# Fitting a nanobody to a bacterial PASTA domain

A histidine stands out from a helix of the target, a bacterial PASTA domain-containing protein, offering a ring that can both form hydrogen bonds and lie against nonpolar groups. A nearby strand and several loops complete the site.

Target sequence: TNTLPEPKPGSDGSVTLPNFTGFTYGEVRDWLHKAGLAFKPDGTGTAVSQDESGGTTVKAGTAITVHFSR

Starting nanobody: QVQLQQSGGGLVQAGGSLRLSCAASGRTSDITARGWFRQAPGKEREFVGGINYLLNLITYADSVRGRFTISRDDAKATVYLQMNSLKPEDTAVYYCATLGYGYNDYDRDDAFIWGQGTQVTVSS

The predicted pose of the binder on its target:
Amino acid sequence: TNTLPEPKPGSDGSVTLPNFTGFTYGEVRDWLHKAGLAFKPDGTGTAVSQDESGGTTVKAGTAITVHFSR
Amino acid sequence: QVQLQQSGGGLVQAGGSLRLSCAASGRTSDITARGWFRQAPGKEREFVGGINYLLNLITYADSVRGRFTISRDDAKATVYLQMNSLKPEDTAVYYCATLGYGYNDYDRDDAFIWGQGTQVTVSS
Repeated sequence: TNTLPEPKPGSDGSVTLPNFTGFTYGEVRDWLHKAGLAFKPDGTGTAVSQDESGGTTVKAGTAITVHFSR
Repeated sequence: QVQLQQSGGGLVQAGGSLRLSCAASGRTSDITARGWFRQAPGKEREFVGGINYLLNLITYADSVRGRFTISRDDAKATVYLQMNSLKPEDTAVYYCATLGYGYNDYDRDDAFIWGQGTQVTVSS
């Protein structure tokens, strides 16, 4: 399946990122807002890479850059 | 644009209480999250607590759980941090932060908007 997991902020507000590859701009944006993270898109379409790898735990309030391509 | 105005800090004795306010003005629709952070001298900024409006979830850092409470007044676009049982370790500059869709229209980034900070000093 191609479904993003629900964000699960930890007790310090930190969040572990999923792999966004293959998800739409809107799906990534909504996930990040639910996680309390800022969204820095590069391009539109489908996510092809992200600056902070999937599986990385980031602090609350972090801005996450995701690269998209059509 | 959204601007944030913080108020309510000051000096208080240990065991006392303070209530911080963070009023948002301008384009306040589409807010998705609001948060409180603090930074003590010589330390990194740390998360204190926050409200996520999409998940309907309030989260607190372990160091403040049970002592601090976040509330909101949507008519005033304001969030509050009620700080009870204050300790000298709570001394810091407290920042509010607000996240919403479309807050940076130039590049379509959804960046946090940060308040100016307010000093909280807890004396023993």

All structures and outcomes here are computed predictions, not laboratory measurements. Numbering runs sequentially along each chain, without an antibody scheme, and substitutions are always in the binder.

At the start, all three of the binder's CDR loops meet that histidine, target His33. CDR3 also bonds to the strand's backbone at target Phe39.

## The helix and its surroundings

Binder Ala33, in CDR1, has no lasting contact with the target. What does Ala33Tyr do? It ranks better and is carried forward. The ring grazes target Gly36 and Ala60, and binder Leu55 and Leu57 gain contact with target Pro9, although binder Thr32 leaves target His33. The larger side chain may fill a gap and adjust how the nanobody sits.

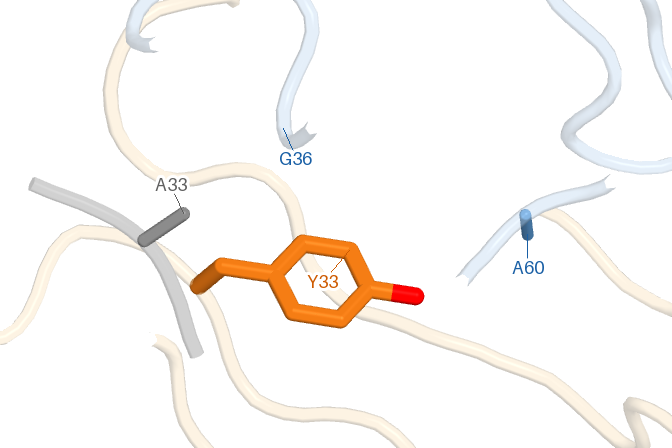
Ala33Tyr near target Gly36 and Ala60, with the old side chain gray, the new one orange and target residues blue. The close-ups each come from a single predicted structure, whose polar contacts are dashed; the text goes by what most predictions agree on, which may be fewer bonds.

Binder Tyr33 has those light contacts, Leu54 in CDR2 touches target Lys34, and Asp109 in CDR3 forms a salt bridge with target Lys40. How do Tyr33Phe, Leu54Ile and Asp109His fare together? Computed binding goes down. The new histidine bonds to the backbone of target Pro41, but the salt bridge goes, and the phenylalanine finds no stable partner. Either loss could matter.

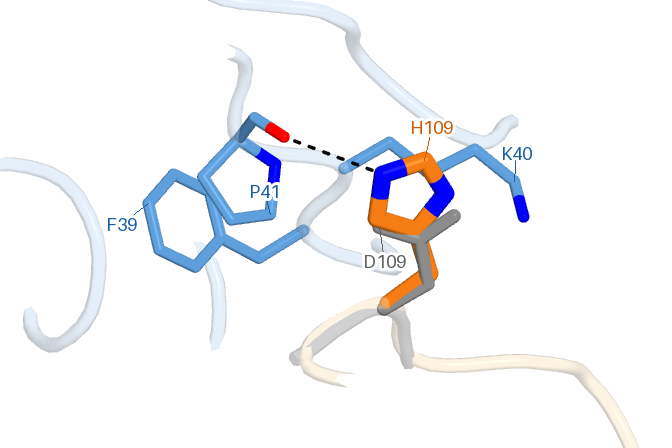
Asp109His beside target Phe39, Lys40 and Pro41.

## CDR2 and the proline-bearing loop

Binder Leu57 rests against target Pro9. Does Leu57Trp suit this loop? The design ranks far worse. Tryptophan spreads over target Pro7, Lys8 and Pro9, while binder Leu55 loses target Pro9 and binder Thr59 loses target Gly13. Its bulk probably unsettles its neighbors.

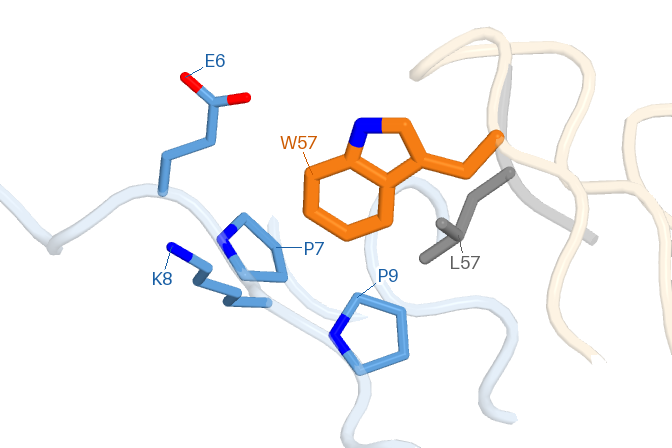
Leu57Trp with target Glu6, Pro7, Lys8 and Pro9.

Binder Asn52 hydrogen-bonds to the backbone of target Lys34. What if Asn52Ser shortens it? This is predicted to weaken binding greatly. Serine keeps the bond, yet binder Leu55 and Thr59 lose the same contacts as in the previous step. Reaching the backbone with a shorter side chain may pull CDR2 out of place.

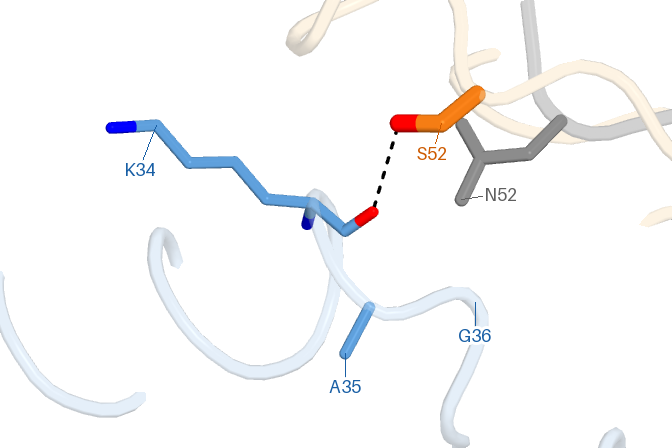
Asn52Ser near target Lys34, Ala35 and Gly36.

Binder Thr59 lies against target Ser11 and Gly13. What comes of the nonpolar substitution Thr59Leu? The ranking is about the same, so threonine stays. Leucine skims target Pro9, Gly10 and Ser11. Binder Asp62 gains a hydrogen bond to target Ser11 while binder Leu57 loses target Pro9, so gains and losses may cancel.

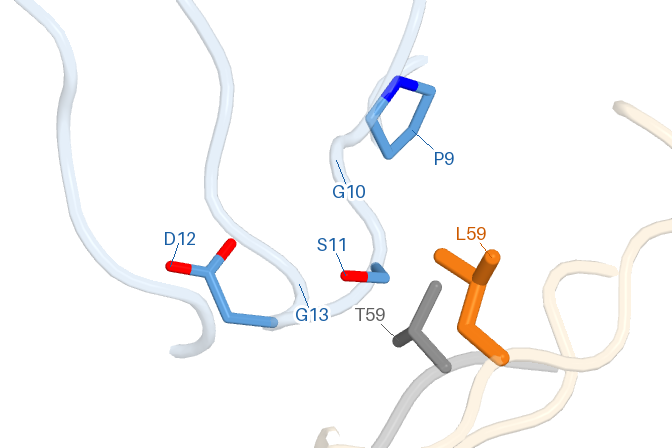
Thr59Leu along the target loop from Pro9 to Gly13.

## CDR3 between helix and strand

Binder Asp110 hydrogen-bonds to target His33 and the backbone of target Phe39, and touches target Ala38. How does Asp110Ile compare? Computed binding goes up, and the substitution joins Ala33Tyr in the best design so far. Isoleucine keeps the bond between backbones and nestles against target Arg29, His33, Ala38 and Phe39. A nonpolar group of this shape probably suits a spot where burying a charge is costly, even though binder Asp109 loses its salt bridge.

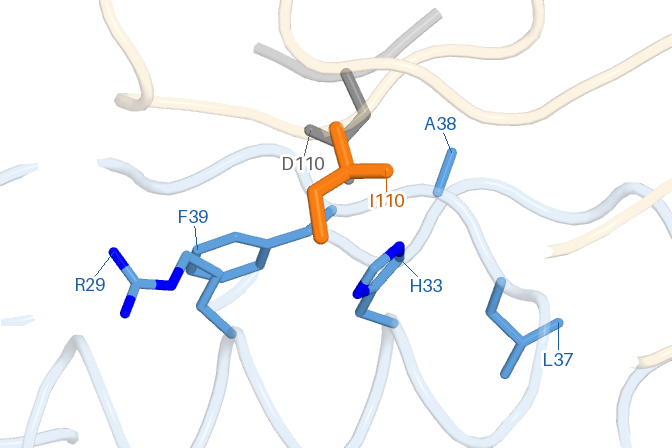
Asp110Ile among target Arg29, His33, Ala38 and Phe39.

Binder Tyr33 brushes target Gly36, binder Leu57 meets target Pro9, and the backbone of binder Asp107 bonds to target Tyr25. What follows from Tyr33Leu, Leu57His and Asp107Glu? The trio ranks far worse. Each position keeps its partner, and glutamate adds a salt bridge to target Arg29. Binder Phe37, Phe47 and Leu54 lose contacts, however, suggesting a poorer overall fit.

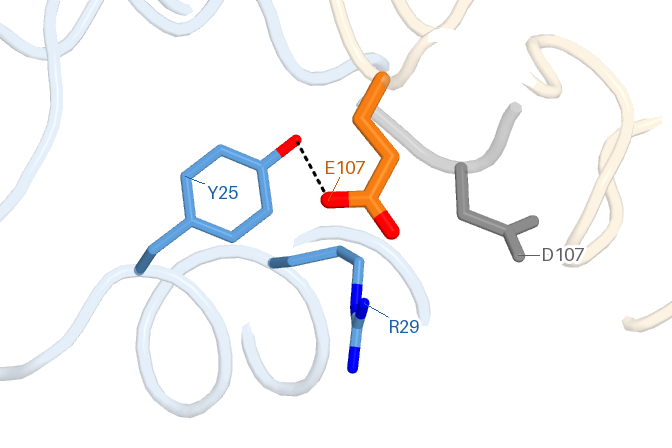
Asp107Glu with target Tyr25 and Arg29.

The backbone of binder Arg108 bonds to target Tyr25, binder Asp109 touches target Pro41, and binder Ile110 spans helix and strand. Where do Arg108Tyr, Asp109Ser and Ile110Asp lead? Computed binding falls sharply. The restored aspartate makes hydrogen bonds but lacks isoleucine's contact with target Arg29, and binder Thr32 and Leu54 leave target His33. The reversal plausibly contributes, though this step does not isolate it.

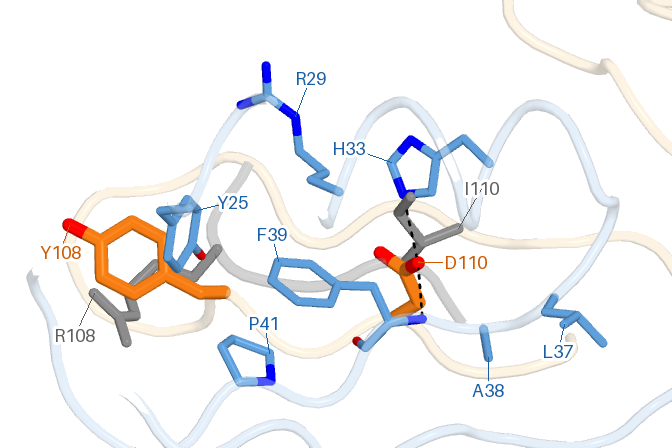
Ile110Asp and Arg108Tyr near target Tyr25, Arg29, His33 and Phe39.

Binder Tyr101, in CDR3, leans on target Arg29. Does removing its hydroxyl through Tyr101Phe matter? Predicted binding is essentially unchanged, and tyrosine remains. Phenylalanine meets target His33 instead, so the hydroxyl seems dispensable here.

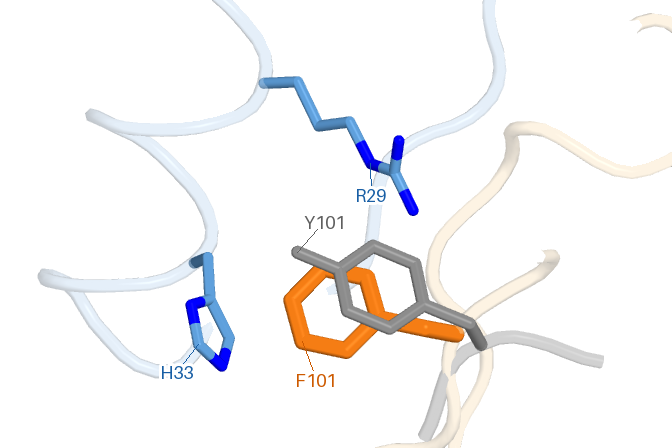
Tyr101Phe beside target Arg29 and His33.

Also in CDR3, Leu99 touches target Gly36, Leu37 and Ala38, binder Tyr106 has no regular partner, and binder Arg108 bonds through its backbone to target Tyr25. What about Leu99Thr, Tyr106Arg and Arg108Tyr? Together they are predicted to strengthen binding, and all enter the best design so far. Neither the threonine nor the new arginine holds a contact, but binder Tyr108 lies against target Lys40 and Ala63, and binder Asp109 gains a hydrogen bond to target Tyr25. A ring along lysine's hydrocarbon stem may help, but the credit cannot be divided.

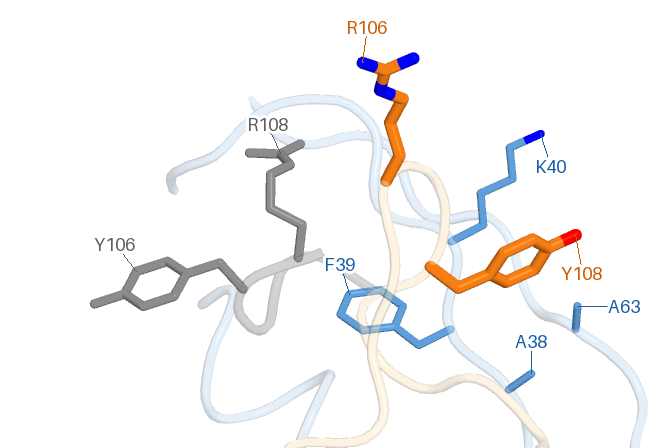
Arg108Tyr and Tyr106Arg with target Lys40 and Ala63, the old binder overlaid on the new pose.

## Across the binding face

Binder Tyr33 meets target Gly36, binder Tyr108 meets target Lys40 and Ala63, and Phe112 in CDR3 covers target Ala38 and Gly61. How does the interface respond to Tyr33Asp, Tyr108Glu and Phe112Tyr? The variant ranks far worse and cannot be placed reliably on the target. Added charge and polarity may spoil these contacts, but there is no dependable structure to check.

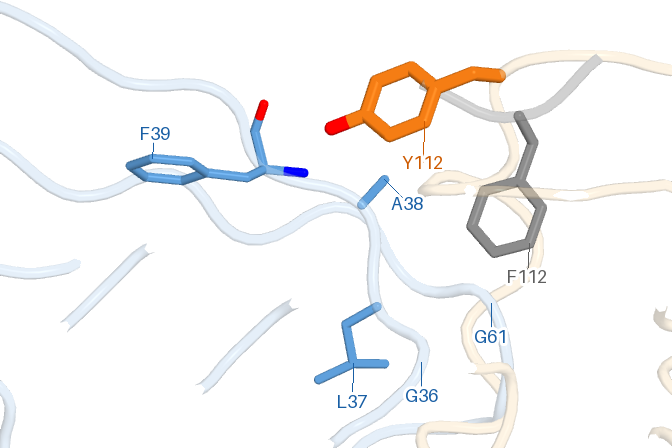
Phe112Tyr near target Ala38 and Gly61, the variant overlaid on the earlier pose.

Binder Leu55 bridges target Pro9 and Lys34, binder Thr59 touches target Ser11 and Gly13, and binder Tyr108 flanks target Lys40. What is the effect of Leu55Phe, Thr59Ala and Tyr108Val? Computed binding drops steeply. The pose is again uncertain, so contacts cannot explain the result.

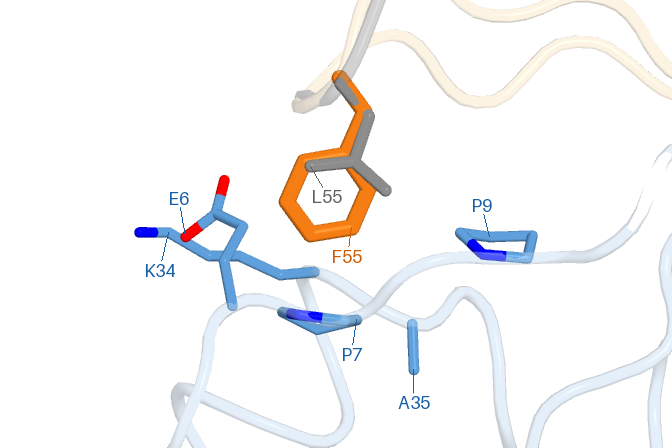
Leu55Phe near target Pro9 and Lys34, the variant overlaid on the earlier pose.

Binder Leu57 still sits on target Pro9. With CDR3 remodeled, how does Leu57Trp rank? Far worse, as before. Tryptophan now reaches only that proline, and binder Leu55 and Thr59 again lose their loop contacts, which supports the idea of crowding.

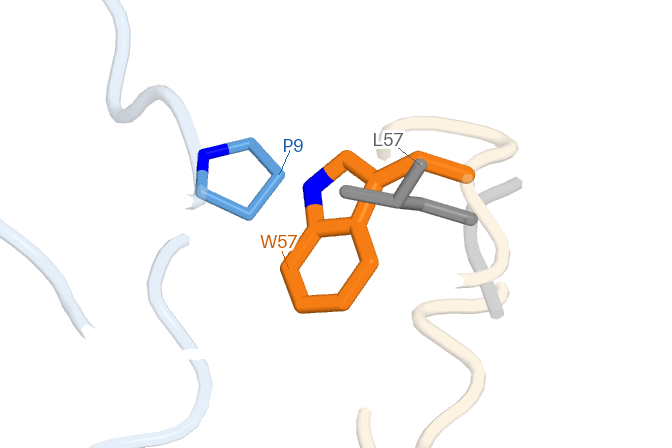
Leu57Trp beside target Pro9.

Binder Leu54 touches target His33 and Lys34, binder Tyr108 adjoins target Lys40 and Ala63, and binder Ile110 reaches target Arg29, Leu32, His33, Ala38 and Phe39. What do Leu54Ile, Tyr108Lys and Ile110Leu bring? They are predicted to weaken binding greatly. The new isoleucine loses target His33, lysine only grazes target Pro41, and the new leucine retains just target Phe39. Leucine and isoleucine differ only in branching, so shape may matter here, though losing the ring could also be responsible.

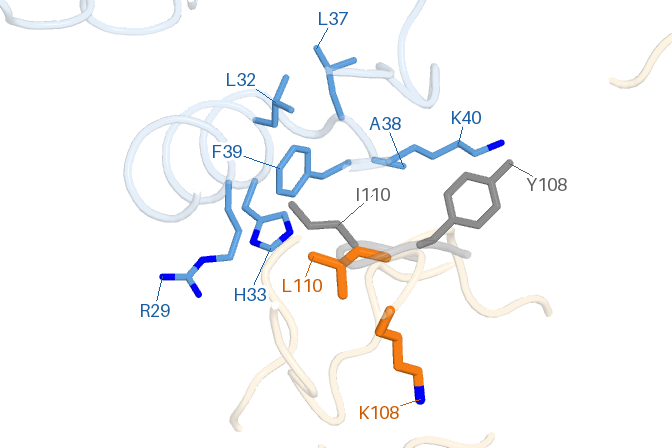
Ile110Leu and Tyr108Lys with target Arg29, His33, Phe39 and Lys40.

Binder Tyr33 rests on target Gly36, binder Leu55 on target Pro9 and Lys34, and binder Tyr108 on target Lys40 and Ala63. How do Tyr33His, Leu55Ile and Tyr108Val perform? The design ranks far worse. Histidine adds a bond to the backbone of target His33, but valine misses target Ala63, and binder positions 55 and 57 both lose target Pro9. The lost nonpolar contact may outweigh the new bond.

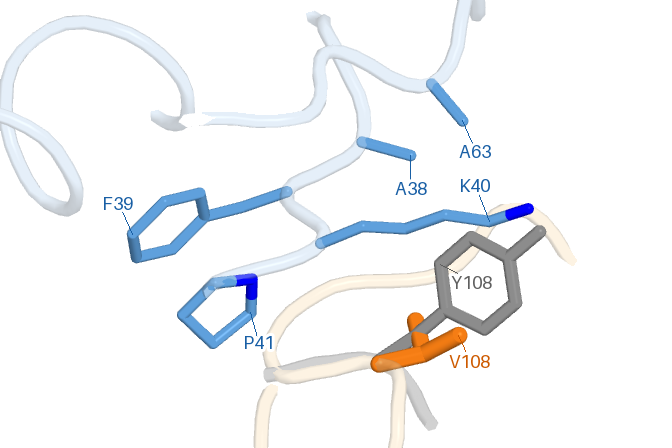
Tyr108Val near target Lys40, Pro41 and Ala63.

Binder Leu54 and Tyr101 both touch target His33, while binder Phe112 covers target Ala38 and Gly61. What happens with Leu54Arg, Tyr101Gly and Phe112Tyr? Computed binding goes far down, and no trustworthy pose emerges. Arginine near target Lys34 could be repelled and glycine could loosen CDR3, but both ideas are conjecture.

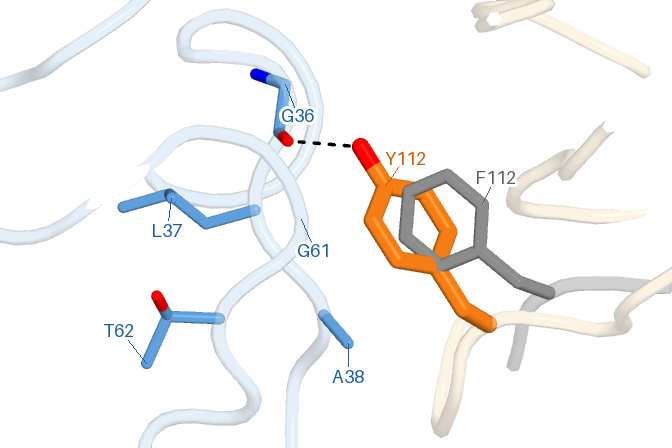
Phe112Tyr with target Gly36, Ala38 and Gly61.

Binder Ile110 sits between the target helix and strand, bonded to the backbone of target Phe39. What does Ile110Asp do alone? It ranks far worse than the best design so far. The nanobody shifts, and aspartate holds no lasting contact. Because this substitution stands alone, it strongly suggests that the spot prefers isoleucine's nonpolar bulk to a carboxylate.

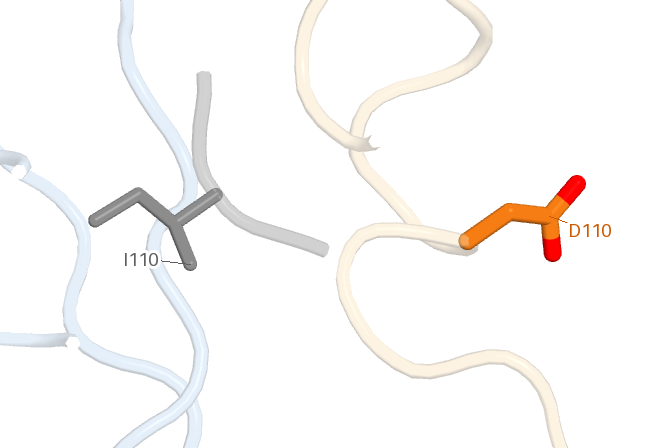
Ile110Asp with the old binder overlaid on the new pose and no target residue near enough to draw.

## The whole interface

The best design overall carries Ala33Tyr, Leu99Thr, Tyr106Arg, Arg108Tyr and Asp110Ile. It ranks far better than the start, and its interface is predicted with confidence.

Final nanobody: QVQLQQSGGGLVQAGGSLRLSCAASGRTSDITYRGWFRQAPGKEREFVGGINYLLNLITYADSVRGRFTISRDDAKATVYLQMNSLKPEDTAVYYCATTGYGYNDRDYDIAFIWGQGTQVTVSS

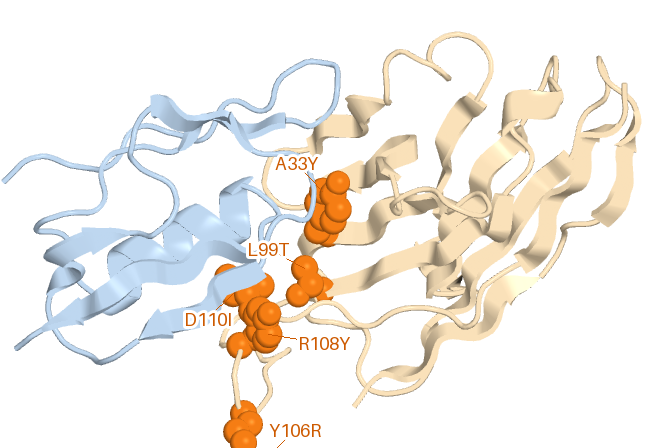
The final complex, with the target pale blue, the binder pale orange and side chains that differ from the start as orange spheres.

The predictions favor isoleucine at binder position 110, tucked beside target His33 with its backbone bonded to target Phe39, and tyrosine at binder position 33, over target Gly36. Single substitutions support both. Binder Tyr108 against target Lys40 is favored only as part of a group. Binder Asp109 supplies polar links to target Tyr25 and Arg29, while binder Phe47 and Phe112 cover small target residues, though none of these is tested alone.

In CDR2, the predictions favor Asn52 over serine for reaching the backbone of target Lys34, with the binder's leucines at 54, 55 and 57 retained against the helix and target Pro9. Binder position 59 tolerates leucine, and 101 tolerates phenylalanine. The clearest things to avoid in the binder are aspartate at 110, tryptophan at 57 and serine at 52. More broadly, variants that add a hydrogen bond or salt bridge can still rank far worse when the surrounding nonpolar contacts slip.